Design review of a minibinder against UPF0102 protein EDM56_03900

The target is the bacterial UPF0102 protein EDM56_03900.

Target sequence: MKGYSRSQLGQAGEDMAEAYLQEQGYEILARNFRTRHGEIDRIVRQGSTLVFVEVKTRRSLTHGTPTEAITVQKRQKLRQTALAYLQEHGGNGEILRFDVISILLQNAEPPKIEHLQNAF

Starting minibinder sequence: MSMKRKIAAAFFPIVKNAEEGKSEVYETAQKAFLRFVRVFAGDDDITDKEAREIFKKLIRELKEEQ

Predicted structure:
């Protein structure tokens, strides 16, 4: 029962991303799907597209800070974890996509949400 | 604008067509609002009931401004 403030901000961001995805018509299939290789924050579906979502919540001390790219190592872990999901739940010819949802907390402005499709 | 209102405004595009008790989107957003208020606005003592009422009020006000 430690690290609540950092974990709490991350959880708040994940819930905001989930509400956004639900409003956009995505079906939530899994939350915080974990294997020994890594974790995927959300796994969602829209039509025949299966989407693996990484949620990043960050604070900018200045306006317009760009969304950081996901590292090569993190991409590899996410792809390994996605394969494990498919082995457990079956793939049936879905189109696969890897997205980032970035939640930016800016000084004196409302929080912003960005949905970067095919981000990795 | 207060920090709670700024946080609610970030949710408004997500929930503007949803209603409490009738929408999974609304309930998910309301949970996220509570978490943001505790962490980002620093109100650790806010109760779930207070947060739901504040969110509902702020979203209603934002709808009326549209």
């Amino acid at each position: 029962m430690k690290g609540y403030s950092r974990s709490q901000l991350g959880q708040a961001g994940e819930d905001m991303a989930e509400a956004y995805l639900q409003e956009q018509g995505y079906e939530i299939l899994a939350r915080n799907f974990r294997t020994r290789h890594g974790e995927i924050d959300r796994i969602v579906r829209q039509g025949s597209t299966l989407v693996f979502v990484e949620v990043k919540t960050r604070r900018s001390l200045t306006h317009g800070t760009p969304t950081e790219a996901i590292t090569v190592q993190k991409r590899q872990k996410l792809r390994q974890t996605a394969l494990a999901y498919l082995q457990e739940h079956g793939g049936n010819g879905e189109i696969l996509r890897f997205d980032v949802i970035s939640i930016l907390l800016q000084n004196a402005e409302p929080p912003k949400i960005e949905h970067l499709q095919n981000a990795f | 604008m207060s920090m709670k209102r700024k946080i609610a405004a970030a949710f408004f595009p997500i929930v503007k067509n949803a209603e409490e008790g009738k929408s999974e989107v609304y309930e998910t957003a309301q949970k996220a609002f509570l978490r943001f208020v505790r962490v980002f606005a620093g109100d650790d003592d806010i109760t779930d009931k207070e947060a739901r009422e504040i969110f509902k009020k702020l979203i209603r006000e934002l709808k009326e401004e549209q």

Nothing here is measured; all structures and effects on binding are predictions.

The first candidate makes two replacements in the starting design, which serves as the template until something outranks it. With K6N and R35S, predicted binding weakens sharply. In the template, binder Lys6 rests against target Ala108, while binder Arg35 lies over target Gln11 and Ala12, hydrogen bonds to Gln11 and forms a salt bridge with Asp15. Shorter, neutral side chains probably cannot maintain these interactions, but the candidate has no reliable bound structure, and neither replacement can be singled out.

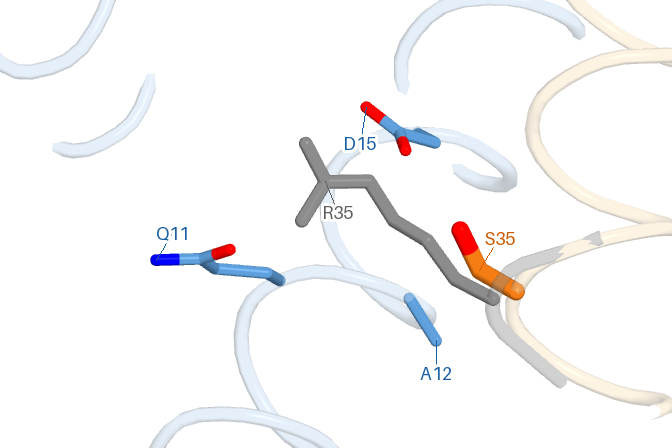
R35S is shown near target Gln11, Ala12 and Asp15, with the old side chain gray, the new one orange and target residues blue. Dashes in these pictures mark polar contacts in a single prediction; the text follows the consensus of the predictions, so the two can differ.

Introducing V25I is predicted to lower binding. Both side chains, on the binder's second helix, touch target Gln22 and Glu23. Farther along, binder Phe36 trades target Gly13 for Pro111, and binder Val39 gains target Tyr4. The extra carbon finds no new partner, and the contacts do not clearly explain the loss.

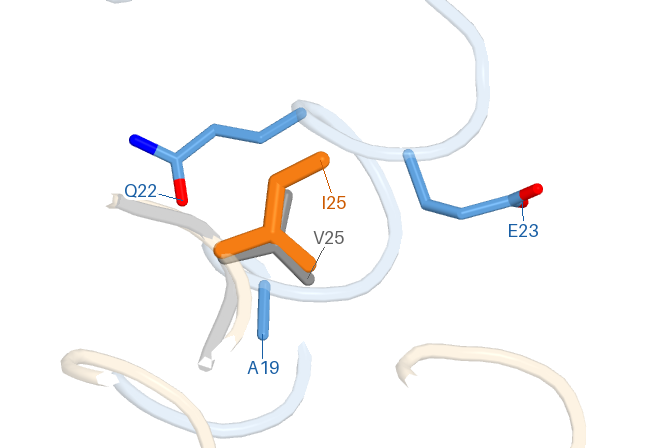
V25I is shown beside target Ala19, Gln22 and Glu23.

With A29T, the binder is expected to hold the target far less firmly. Ala29, on its second helix, only grazes target Ala19, and the threonine version cannot be placed with confidence. A branched, polar side chain may fit poorly here, or may destabilize a helix that alanine supports.

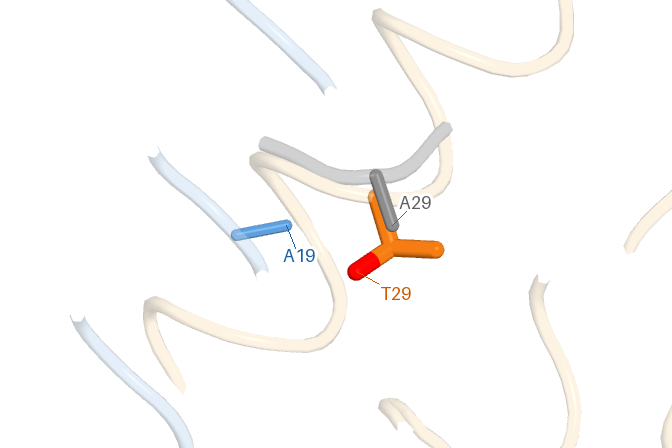
A29T is shown beside target Ala19.

With K6P, modelled binding weakens. Position 6, in the binder's first helix, gives up target Ala108 and merely brushes Glu109, Pro110 and Pro111 in the same loop. Binder Val39 and Phe40 gain target Tyr4 and Arg59 respectively, while binder Lys31 loses target Asp15. Proline lacks both lysine's reach and a backbone NH for helical hydrogen bonding, and either could matter.

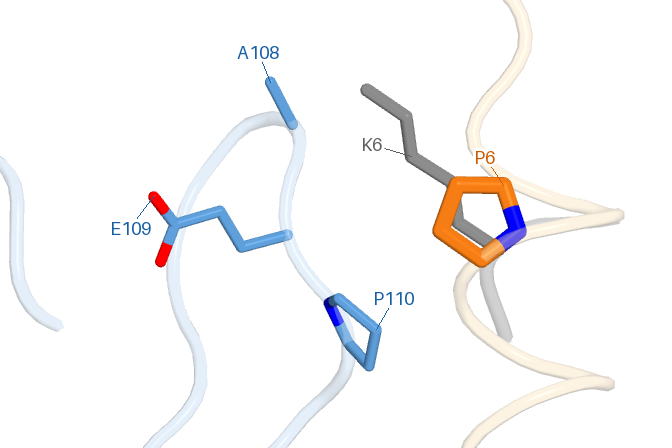
K6P is shown beside target Ala108, Glu109 and Pro110.

Introducing R35T lowers computed binding. Threonine keeps contact with target Ala12 but forfeits the hydrogen bond to Gln11 and the salt bridge to Asp15. Binder Lys31, Phe36 and Val39 also lose target Asp15, Gly13 and Gln8 respectively. This stretch of target helix seems to need a long, positive side chain opposite its aspartate.

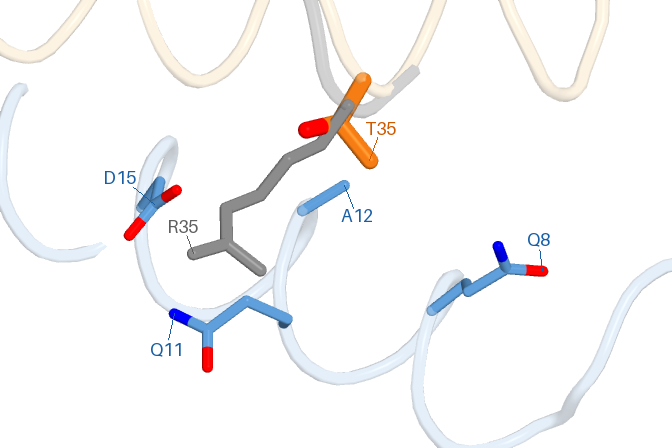
R35T is shown beside target Gln8, Gln11, Ala12 and Asp15.

With V25M, the binder is predicted to hold the target less firmly. Methionine retains target Gln22 and Glu23 and extends to Ala19, although binder Lys31 loses target Asp15. Since isoleucine also falls short, compact valine may simply fit this spot better than larger hydrophobic residues.

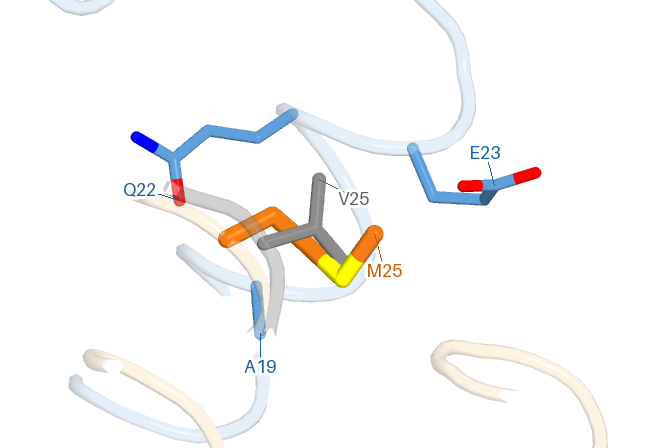
V25M is shown beside target Ala19, Gln22 and Glu23.

With A32I, predicted binding weakens greatly. Binder Ala32 sits against Asp15 and Met16 on the target helix, and no dependable complex emerges with isoleucine. The likely cause is crowding, since a bulky branch where two helices approach closely could force them apart.

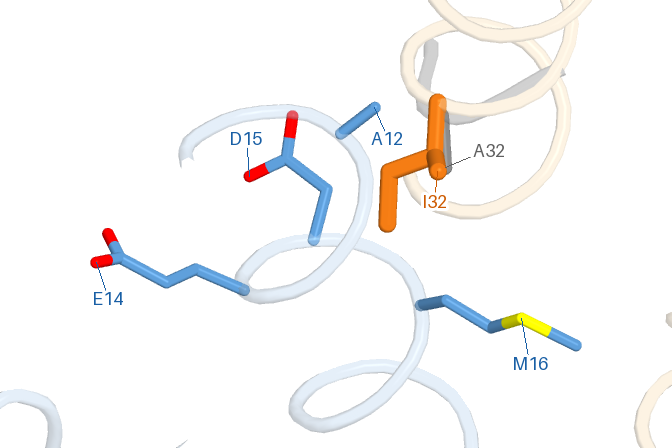
A32I is overlaid on the template's pose beside target Ala12, Glu14, Asp15 and Met16.

Introducing F11Y and K31E together is expected to lower binding substantially. In the template, binder Phe11 meets target Met16, and binder Lys31 lies against target Asp15. The replacements add a hydroxyl to a nonpolar contact and put a negative charge near another. Either could hurt, but the bound arrangement is uncertain and this candidate cannot separate them.

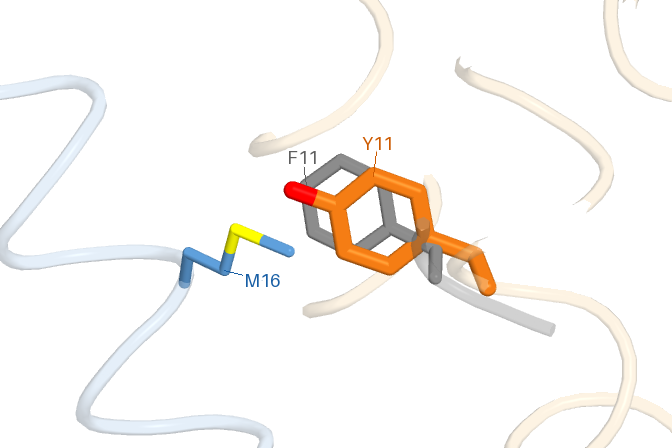
F11Y is shown beside target Met16.

With F11Y alone, the modelled binder holds the target far less firmly. There is again no trustworthy complex to compare with the contact between first-helix Phe11 and target Met16. The hydroxyl is thus enough to cause a large loss, perhaps because it would be buried without a hydrogen-bond partner. The effect of K31E by itself remains unknown.

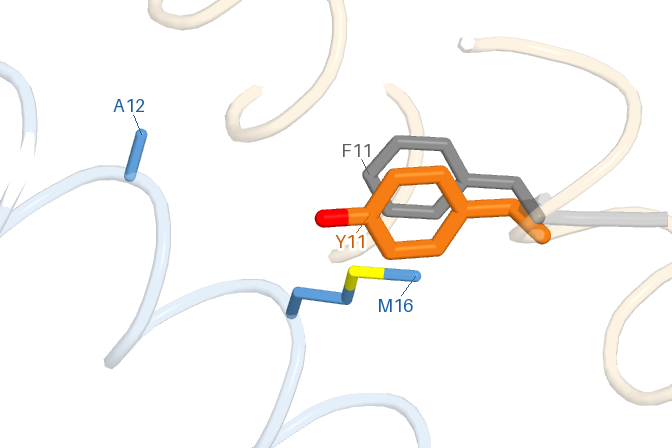
F11Y is overlaid on the template's pose beside target Ala12 and Met16.

With D44P, predicted binding improves, and this candidate becomes the template. Position 44 lies in a binder loop, and neither residue makes lasting contact with the target, so the interface does not explain the gain. Proline may help by restricting the loop's flexibility.

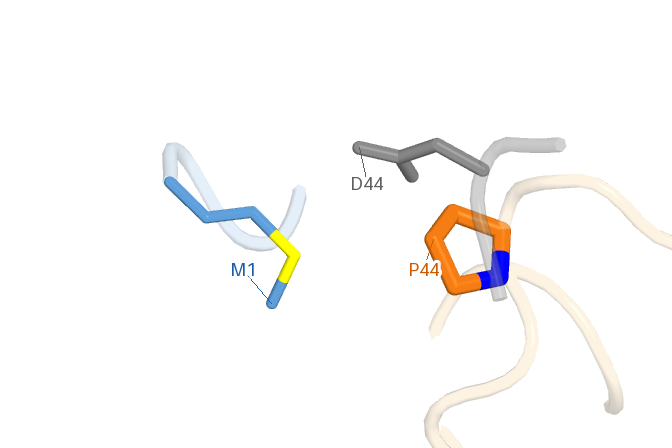
D44P is shown with target Met1.

Introducing F40Y raises computed binding by a large margin. Phe40, late in the binder's second helix, touches target Leu105. Tyrosine preserves that contact, adds target Pro111 and hydrogen bonds to the backbone of target Gln106 and Glu109. A loop often leaves backbone groups available, which probably explains why a hydroxyl suits this site better than the one facing target Met16. The template now carries F40Y and D44P.

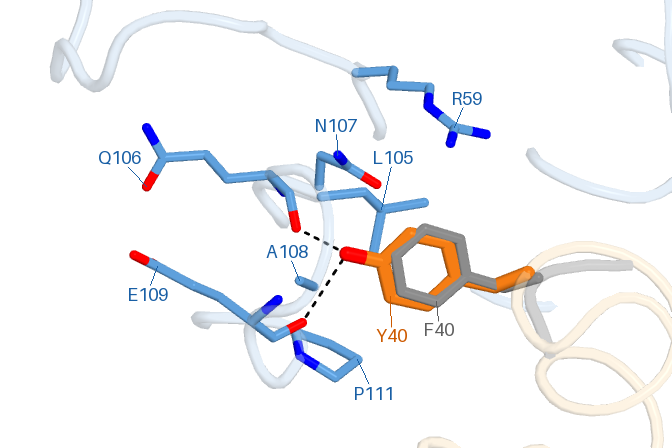
F40Y is shown beside target Arg59, Leu105 through Glu109, and Pro111.

With K6W, the binder is expected to hold the target much less firmly. In the current template, Lys6 touches target Ala108 and Pro110 and hydrogen bonds to the Ala108 backbone. Tryptophan spreads across target Ala108, Glu109 and Pro110 without that bond. Binder Tyr40 gains target Arg59 but loses Pro111 and its bond to Glu109, suggesting that the large ring disturbs the polar grip on this loop.

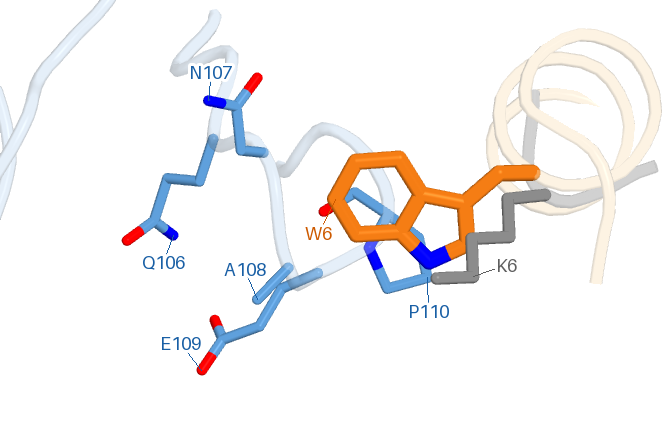
K6W is shown beside target Gln106 through Pro110.

With A10E, modelled binding weakens sharply. Ala10, on the binder's first helix, nestles against target Pro111. Glutamate meets target Pro110 instead, and binder Lys6 loses its hydrogen bond to target Ala108. A long, charged side chain seems poorly matched to these nonpolar proline rings.

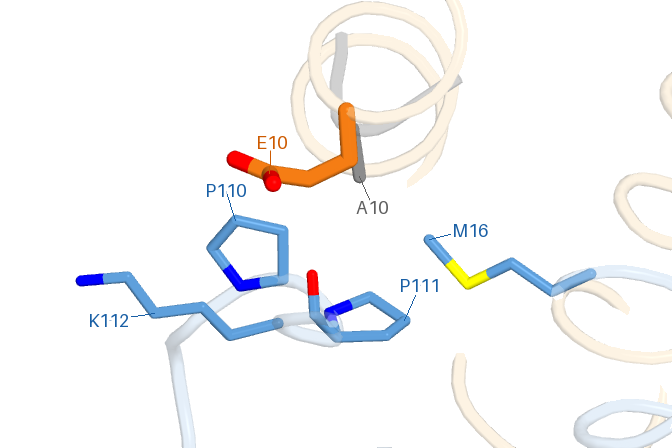
A10E is shown beside target Met16, Pro110, Pro111 and Lys112.

Introducing Y40W is predicted to lower binding. Tryptophan contacts target Leu105, Gln106 and Pro111 but does not reproduce tyrosine's backbone hydrogen bonds. Binder Lys6 shifts its own bond from target Ala108 to Asn107 and leaves Pro110, while binder Ala9 and Phe36 gain target Pro110 and Leu9 respectively. As with phenylalanine, an aromatic ring apparently cannot make up for the missing hydroxyl.

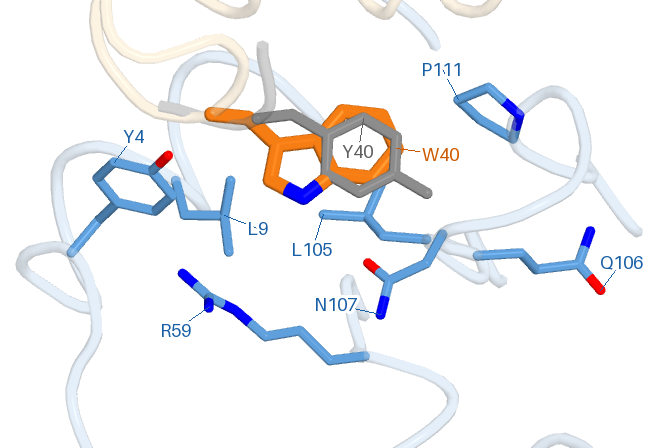
Y40W is shown beside target Tyr4, Leu9, Arg59, Leu105 through Asn107, and Pro111.

With I7L, the binder is expected to hold the target about as firmly, and the template keeps Ile7. Either isomer reaches target Pro111 from the first helix. Binder Phe36 gains target Leu9 while binder Tyr40 loses target Pro111. The position appears to tolerate a change of branching at the same size.

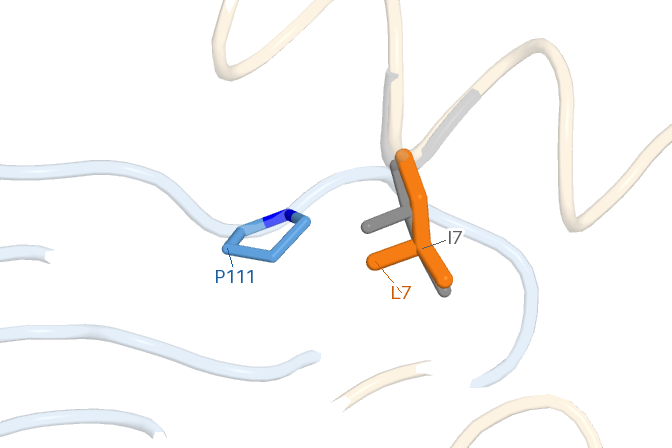
I7L is shown beside target Pro111.

With R35S alone, computed binding weakens. Like threonine, serine touches only target Ala12 and gives up the polar links to Gln11 and Asp15, supporting a need for arginine's length and charge. The drop is smaller than when K6N accompanies it, which hints that K6N also does harm, although the templates differ.

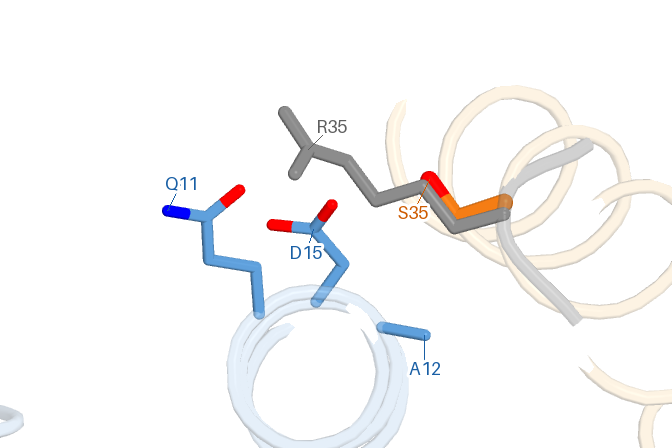
R35S is shown beside target Gln11, Ala12 and Asp15.

Introducing K31R and A32G raises predicted binding, and both enter the template. Where binder Lys31 only touches target Asp15, arginine also forms a salt bridge. Binder Gly32 gives up alanine's close fit against target Asp15 and Met16 and just skims Ala12 and Asp15, while binder Ile14 gains contact with target Met16 relative to the preceding template. The salt bridge is a plausible source of the gain, and glycine may ease crowding, but neither replacement is tested alone.

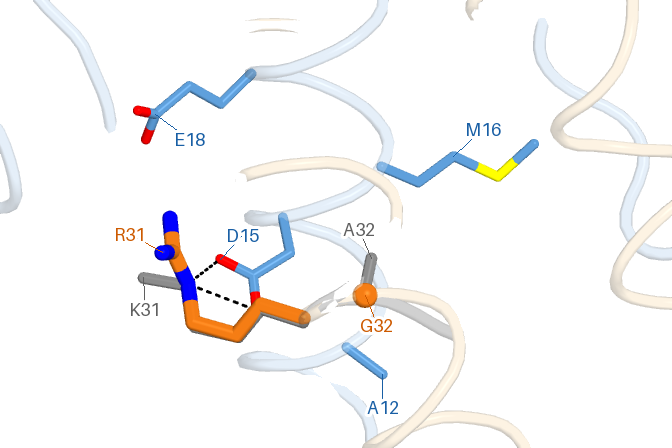
K31R and A32G are shown beside target Ala12, Asp15, Met16 and Glu18.

The best design overall carries K31R, A32G, F40Y and D44P. It ranks far above the start in predicted binding, and its interface is modelled with confidence.

Final sequence: MSMKRKIAAAFFPIVKNAEEGKSEVYETAQRGFLRFVRVYAGDPDITDKEAREIFKKLIRELKEEQ

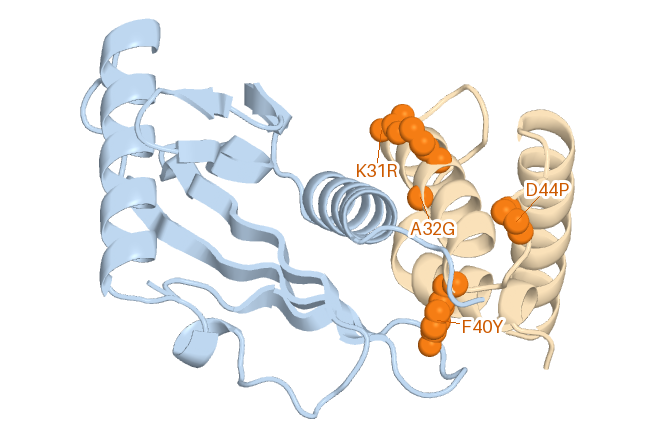
The whole final complex is shown with the target pale blue, the binder pale orange and side chains that differ from the start as orange spheres.

The predictions favor a binder that engages both the target helix spanning Gln8 to Glu23 and the stretch from Leu105 to Pro111. Along the helix, they favor long, positive side chains at binder positions 31 and 35, where arginines pair with target Asp15. Binder Phe11, Ile14 and Phe36 supply nonpolar cover for target Met16. Toward one end, binder Val25 meets target Gln22 and Glu23 and binder Thr28 hydrogen bonds to that glutamine; at the other, binder Val39 meets target Tyr4, Gln8 and Leu9. Binder positions 29 and 32 do best small, with glycine at 32 supported only alongside Arg31.

At the target loop, the predictions favor hydrogen bonds to the backbone, from binder Tyr40 to target Gln106 and Glu109 and from binder Lys6 to target Ala108. Target Pro111 is well served by alanine at binder position 10 and isoleucine or leucine at 7. Proline at binder position 44 is also favored, though it has no steady target partner.

The binder changes predicted to be unfavorable are extra bulk at 25, 29 or 32, a hydroxyl on the ring at 11, glutamate at 10, short neutral residues at 35, proline or tryptophan at 6, and an aromatic ring without the hydroxyl at 40.